Scientist: How does a small protein grip a surface that mixes exposed hydrophobic side chains, acidic loops and bare backbone? That is the problem posed by this site on the pyridoxamine 5'-phosphate oxidase N-terminal domain-containing protein from a Chloroflexota bacterium.

The target sequence is: MSIAVTGADARAITEGDMNETASWGGFEAASPELARLGRGLFDETGLVMLGTIRRDGSPRVSPVEFFIFAGELYLGMIWQSYKAQDLQRDPRCMVMSTVHDRMLKDGEFKIAGIAAEVTDEAERQAWSAALLEHMGFSPEDGGEPYHLFKIGILTASFAKIENDDWFRLSWRAGDQAGLAHGG

The starting 67-residue minibinder is: KRALDPDGSPEEKAERRAQYREFMALYRELREAGLSREEIVRALAEFVRGLNPALREAFAVMARQVL

Structure prediction before any mutation:
């Protein structure tokens, strides 16, 4: 059974695709079950695996702390880290949950996205105040500049194996709702 | 359960905040001294190893973020 396949996962990202992203809040409103499942996996560790594009076009994967706040998925980064430089050069990225189980019983969640650097000081301060309340510290306390990105979502998908069958949900920015496929 | 618990007491959060400032101060010192990123990661990992277990959990991956 293959009805859950989305064209966005299979095709190259274009300039038009970069202009048609959704915030986390927009994604959540359009596909609440998928967002709930995905956030659940992210929350298990507080980390996401971030895929970025190196200068030579090869992939980089880095663990990154995330924070969903005010309808946006934020990633804070140490100033001029390799992953931050990648995103400044090419904002295309993948954000994926960690996978700890060969049976994939808890599932995997992936976002194809476009990272936008947050340079507006009011937005940075709101993020920092919320993160400080949530975790007890934020990069504003570090005495160094830092990067803050928010992820514009192009596609999101969840998959797990249950009773020897696949359960899948997917969503693409521009869709009213994601498709659900039980296994 | 998550590595960092947002339900921590105000005292626990204040302790995290103070330790984060020390972590970043060490990072700045080593960077300004010209150490390579790999050398900085090792030194920060040593710093984290000296923290109590709860703080170690909070900062373990952060040393790697220098890369």
């Amino acid at each position: 059974m293959s009805i859950a396949v989305t064209g966005a996962d299979a095709r190259a990202i274009t300039e038009g695709d970069m202009n048609e992203t959704a915030s986390w809040g927009g994604f959540e409103a359009a596909s609440p079950e998928l967002a709930r499942l995905g956030r659940g996996l992210f929350d298990e560790t507080g980390l996401v695996m971030l895929g970025t594009i190196r200068r030579d076009g090869s992939p980089r994967v880095s663990p990154v702390e995330f924070f969903i706040f005010a309808g946006e998925l934020y990633l804070g980064m140490i100033w001029q880290s390799y992953k931050a430089q990648d995103l400044q050069r090419d904002p295309r990225c993948m954000v994926m949950s960690t996978v700890h189980d060969r049976m994939l019983k808890d599932g995997e969640f992936k976002i194809a996205g476009i990272a936008a650097e947050v340079t507006d000081e009011a937005e940075r301060q709101a993020w920092s105040a919320a993160l400080l309340e949530h975790m007890g510290f934020s990069p504003e306390d570090g005495g160094e500049p830092y990067h803050l990105f928010k992820i514009g979502i192009l596609t999101a998908s969840f998959a797990k194996i249950e009773n020897d069958d696949w359960f899948r949900l997917s969503w693409r920015a521009g869709d009213q709702a994601g498709l659900a496929h039980g296994g | 359960k998550r590595a960092l618990d947002p339900d921590g007491s105000p005292e626990e959060k204040a302790e995290r905040r103070a330790q984060y400032r020390e972590f970043m101060a060490l990072y700045r010192e080593l960077r300004e001294a010209g150490l390579s990123r790999e050398e900085i990661v090792r030194a920060l990992a040593e710093f984290v190893r000296g923290l109590n277990p709860a703080l170690r959990e909070a900062f373990a991956v952060m040393a790697r973020q220098v890369l």

Colleague: Every structure and binding outcome here is computed, not measured. Changes are always in the binder, and the partners they touch belong to the target. Each mutant is compared with the template, the best design so far.

Scientist: What does Q65N do? Gln65, in the binder's third helix, hydrogen-bonds to target Lys83 and the Pro63 backbone.

Colleague: Predicted binding is improved, and this becomes the template. Asn65 makes the same bonds, so contacts alone don't explain the gain. Perhaps the shorter amide has less flexibility to lose.

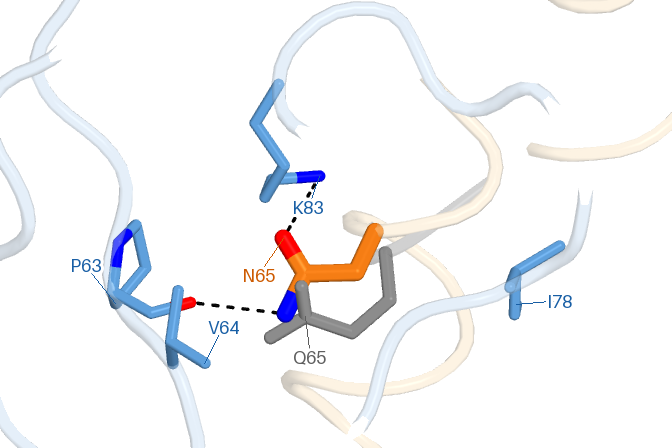
Q65N near target Pro63 and Lys83, with the old side chain gray, the new one orange and target residues blue. Throughout, dashed lines are the polar contacts of just the one model drawn; the text counts only contacts that most of the models share.

Scientist: And R16I, Y20F, N65F and L67F together? In the first helix, Arg16 bonds to the target's Met135 backbone and Tyr20 lies along its Phe137 to Gly142 loop. Asn65 holds Pro63 and Lys83, and terminal Leu67 meets Tyr82.

Colleague: Predicted binding is sharply reduced, with no reliable bound arrangement. Removing three polar side-chain groups at once may cost too much, but no single change can be blamed.

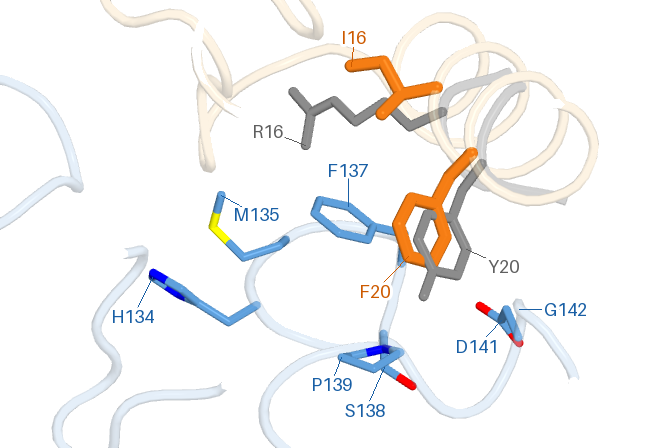
Y20F and R16I beside target Met135, Phe137 and Asp141.

Scientist: How about R21I, E22R and L67E? Arg21 forms a salt bridge with target Asp141, Glu22 has no lasting partner, and Leu67 rests on Tyr82.

Colleague: The set is predicted to be neutral, so the template stays. Ile21 only grazes Asp141, Arg22 finds no partner, and Glu67 keeps the packing and backbone bond with Tyr82. That salt bridge seems dispensable.

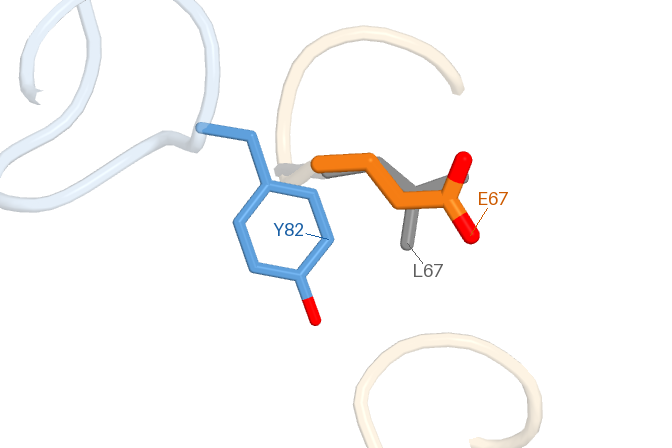
L67E beside target Tyr82.

Scientist: What about L4F, R28L and A58K? Leu4 touches target Met135, Arg28 pairs with Glu144 and bonds to the Gly142 backbone, and Ala58 brushes Glu65.

Colleague: Together they are predicted to be strongly deleterious. Phe4 still touches Met135, and Lys58 gains a salt bridge to target Glu65. However, Leu28 loses both polar links, and binder Tyr27 and Phe59 lose packing. Those losses may outweigh the new charge pair.

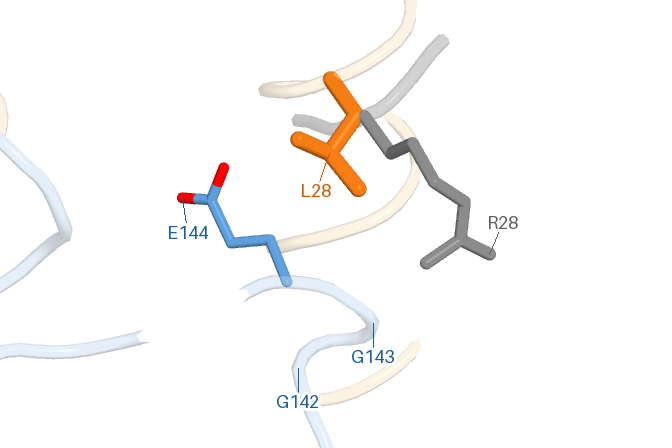
R28L near target Gly142, Gly143 and Glu144.

Scientist: Take R16W, R37K and L67E. Arg16 contacts target Met135 and Phe137. Arg37, in the second helix, bonds to the Gln80 backbone and, like Leu67, lies against Tyr82.

Colleague: Predicted binding is improved, and all three enter the template. Trp16 gives up the Met135 bond but packs against Phe137, while Lys37 and Glu67 preserve the old contacts. A broad indole plausibly suits that hydrophobic patch, though its contribution isn't isolated.

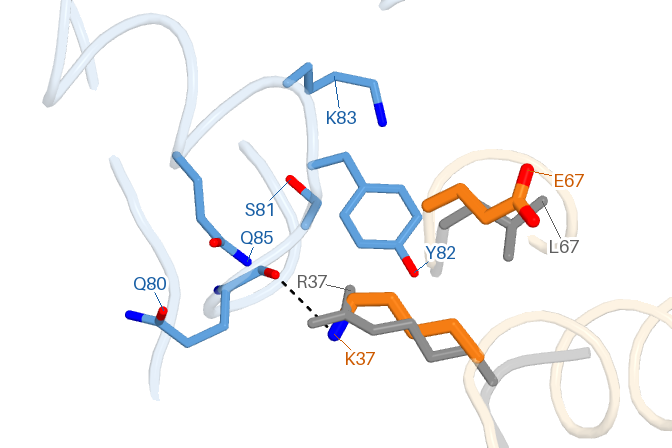
R37K and L67E near target Gln80, Tyr82 and Lys83.

Scientist: And R17K alone? Arg17, in the first helix, leans on target Phe137 and forms a salt bridge with Asp141.

Colleague: That is predicted to be strongly deleterious. Lys17 touches Asp141 but loses the bridge and the Phe137 contact, and binder Arg2 lets go of target Asp43, Glu44 and Thr45. Charge alone seems insufficient: arginine's longer reach and flat guanidinium probably serve both partners.

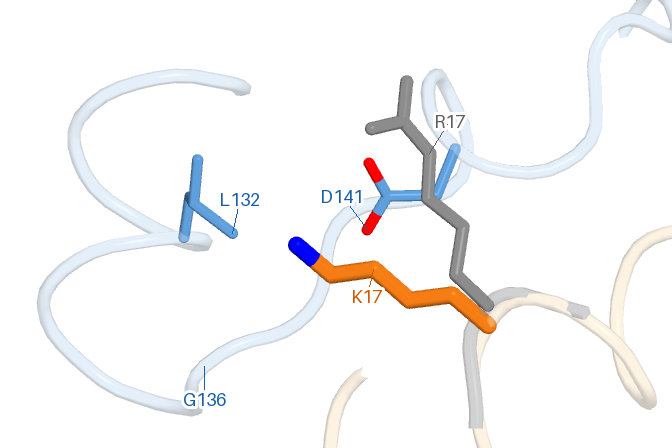
R17K near target Leu132, Gly136 and Asp141, with the old binder laid onto the new pose.

Scientist: What of W16R, R21I, Y27K and N65Q? Trp16 covers target Phe137, Arg21 pairs with Asp141, Tyr27 spans Ile78 and Glu144, and Asn65 bonds to Pro63 and Lys83.

Colleague: Predicted binding is greatly reduced. Arg16 regains the Met135 bond, Lys27 pairs with Glu144 and Gln65 keeps both bonds, but Ile21 drops its bridge and binder Arg2 disengages. Undoing two changes from improved mutants may contribute, as may losing the Tyr27 ring.

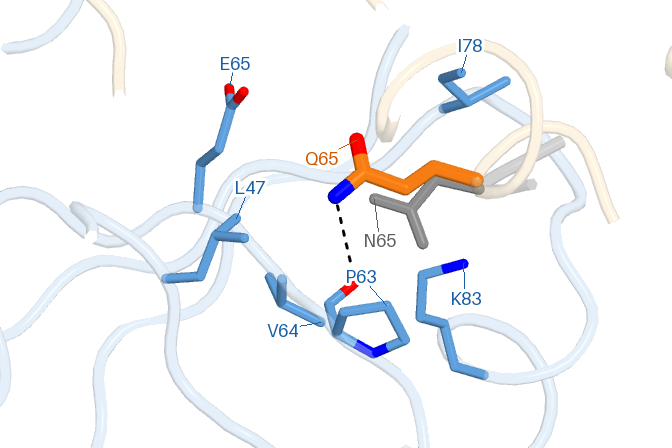
N65Q near target Pro63, Ile78 and Lys83.

Scientist: Consider R17Q, V61L, N65G and E67Y. Arg17 holds target Phe137 and Asp141, Val61 sits against Leu47 and Pro63, Asn65 links Pro63 and Lys83, and Glu67 meets Tyr82.

Colleague: The combination is predicted to be highly deleterious. Leu61 and Tyr67 keep their partners, and Gln17 hydrogen-bonds to Gly136 and Asp141. Yet the salt bridge and Phe137 packing at position 17 vanish, and Gly65 cannot reach Pro63. Either loss could matter.

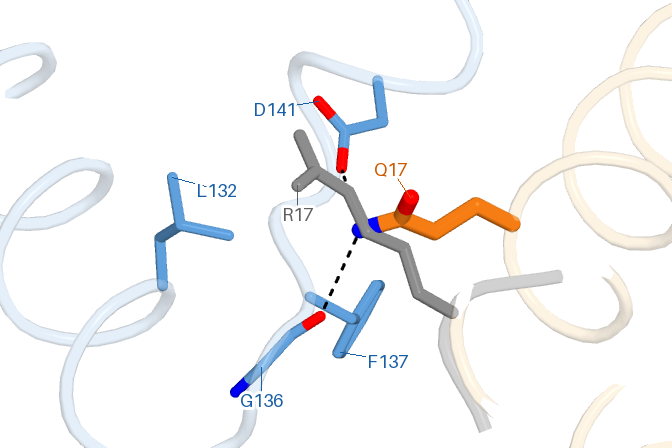
R17Q near target Gly136, Phe137 and Asp141.

Scientist: And Y20L, R21E, Y27F and R28F? Tyr20 lines the target's Phe137 loop, Arg21 pairs with Asp141, Tyr27 touches Ile78 and Glu144, and Arg28 also meets Glu144.

Colleague: Predicted binding is severely reduced, and no dependable pose emerges. Removing two positive charges and adding a negative one probably suits this acidic loop poorly, though the tyrosine changes may also count.

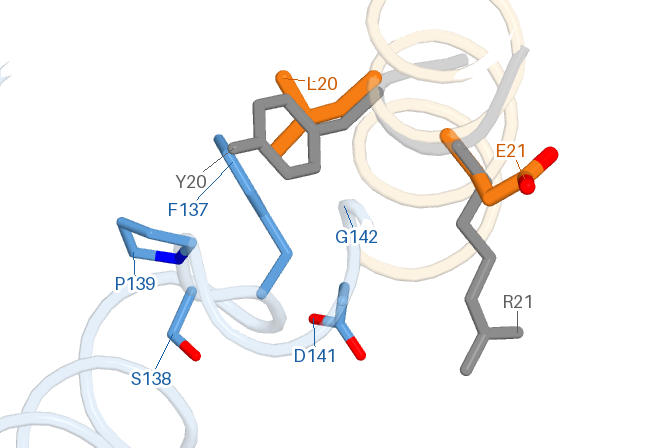
Y20L and R21E near target Phe137, Pro139 and Asp141, with the mutant laid onto the earlier design's pose.

Scientist: What does N65S do? Asn65 bonds to the target's Pro63 backbone and, through its own backbone, to Lys83.

Colleague: This change is predicted to be strongly deleterious. Ser65 keeps only the Lys83 bond. Its hydroxyl may be too short to fill the amide's place beside Pro63.

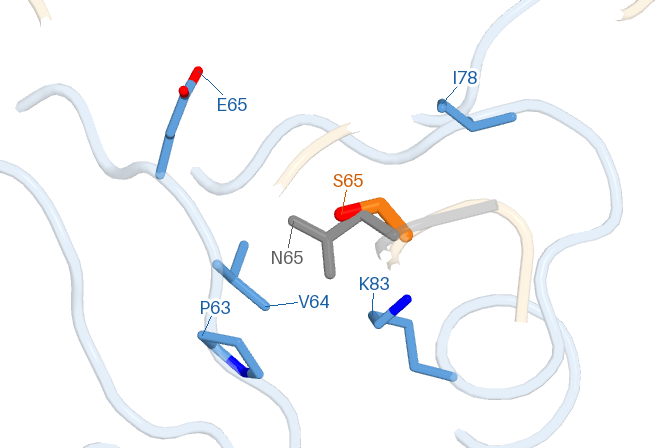
N65S near target Pro63, Ile78 and Lys83.

Scientist: And K1R? Lys1, at the binder's tip, makes no persistent target contact.

Colleague: Predicted binding is essentially unchanged, so Lys1 stays. Arg1 finds no partner either, as expected of a similar charge outside the interface.

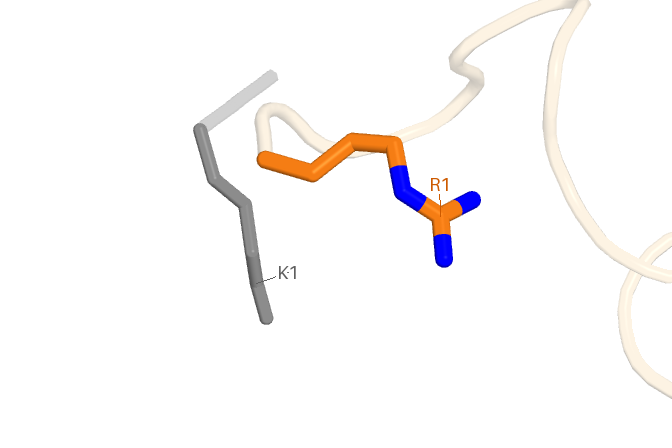
K1R, with no target residue close enough to be drawn.

Scientist: How does E67F fare? Glu67 packs against target Tyr82, and their backbones share a hydrogen bond.

Colleague: Predicted binding is markedly reduced. Phe67 keeps both interactions, so local contacts offer no explanation. Elsewhere, binder Tyr27 leaves target Glu144 and binder Glu32 comes near that like charge, suggesting that the ring may disturb how the binder sits.

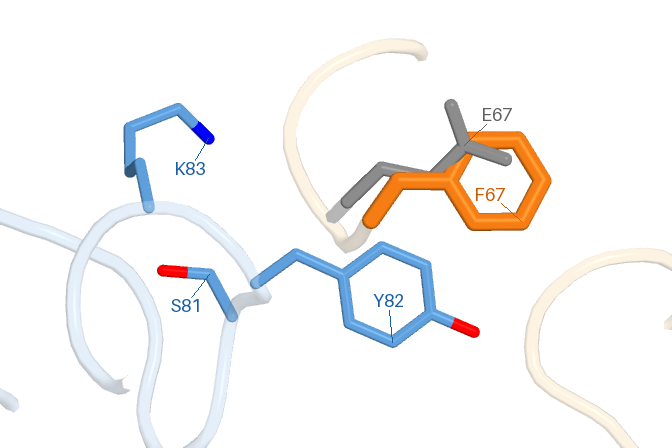
E67F beside target Ser81, Tyr82 and Lys83.

Scientist: What about Q19V, R21I, L51Q and E67L? Gln19 and Leu51 have no regular target partners, Arg21 pairs with Asp141, and Glu67 rests on Tyr82.

Colleague: They are predicted to be beneficial and form the new template. Val19 and Gln51 stay clear of the target, and Ile21 packs against Asp141. Leu67 keeps Tyr82 and adds a backbone bond to Lys83, while binder Phe59 regains Phe137. These gains may explain it, but no one change earns the credit. Asn65 loses its Pro63 bond, so that bond alone may not explain serine's result.

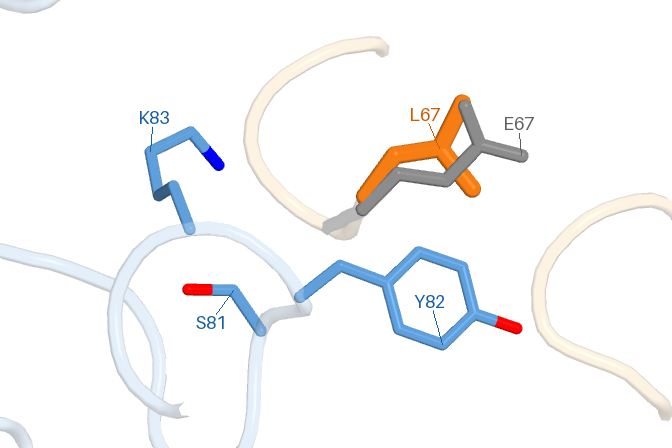
E67L beside target Ser81, Tyr82 and Lys83.

Scientist: And R64T? Arg64, in the third helix, sits near the like-charged target Lys83.

Colleague: It is predicted to be neutral, and Arg64 stays. Thr64 merely skims Pro63 and Lys83. Any repulsion it removes is probably mild.

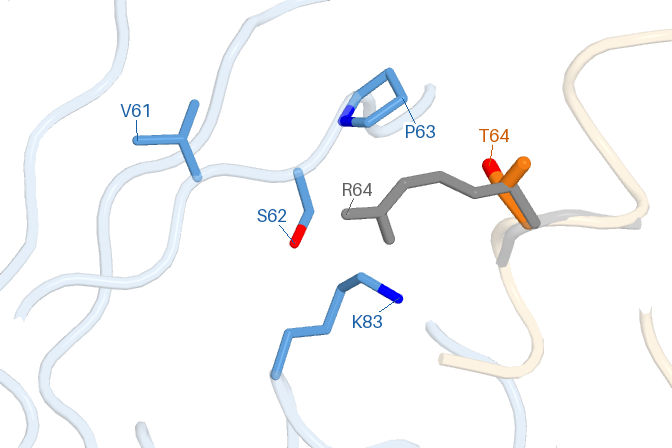
R64T near target Pro63 and Lys83.

Scientist: What happens with L4K, R17V, K37N and R64H? Leu4 and Arg17 touch target Phe137, Arg17 also pairs with Asp141, Lys37 holds Gln80 and Tyr82, and Arg64 neighbors Lys83.

Colleague: Predicted binding is greatly reduced, and the binder shifts. Asn37 keeps its contacts, but Lys4 and His64 have none that last, and Val17 hardly reaches Asp141. Losing Arg17 is a likely contributor, given the lysine result.

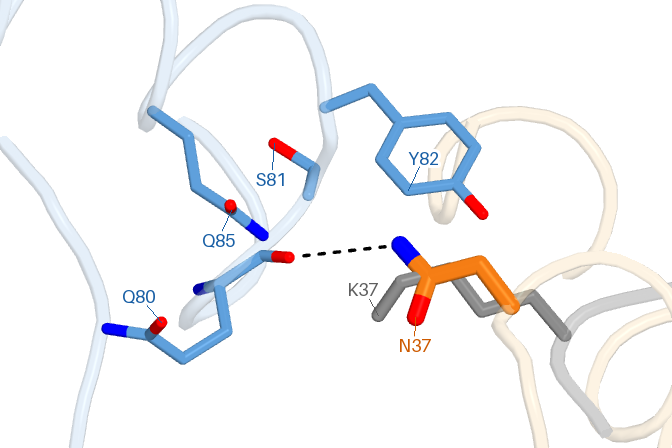
K37N near target Gln80, Ser81 and Tyr82.

Scientist: Which design is best overall?

Colleague: The template carrying R16W, Q19V, R21I, R37K, L51Q and Q65N, with position 67 back at leucine. Its predicted binding is much improved over the start, and its modelled interface is confident.

Its sequence is: KRALDPDGSPEEKAEWRAVYIEFMALYRELREAGLSKEEIVRALAEFVRGQNPALREAFAVMARNVL

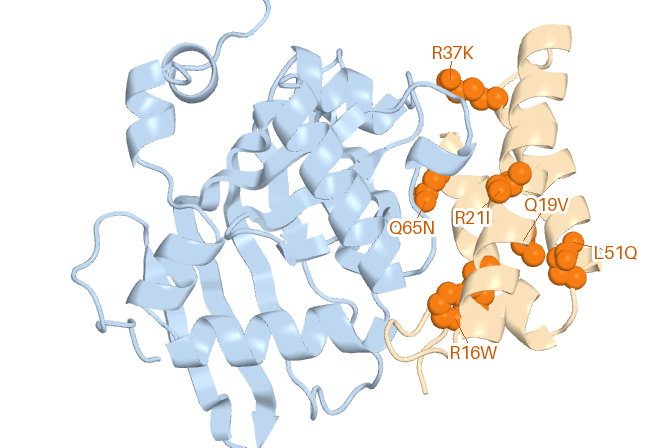
The final complex, with the target pale blue, the binder pale orange and side chains that differ from the start as orange spheres.

Scientist: So what does this target want from a binder?

Colleague: The predictions favor hydrophobic cover for target Met135 and Phe137, supplied by binder Leu4, Pro6, Trp16, Tyr20 and Phe59. They favor arginine at 17, reaching both Phe137 and Asp141, while 21 tolerates isoleucine. The best design also meets target Glu144 with Arg28 and Arg31, Ile78 with Tyr27, and Asp43 to Thr45 with Arg2, though these roles aren't tested singly.

Across the site, they favor Val61 against target Leu47 and Pro63, asparagine at 65, a long basic residue at 37 for the Gln80 backbone, and leucine or glutamate at 67 against Tyr82. They argue against replacing Arg17, even with lysine, shrinking 65 to serine, putting an aromatic ring at 67, or stripping several polar groups from the face that meets the acidic loop.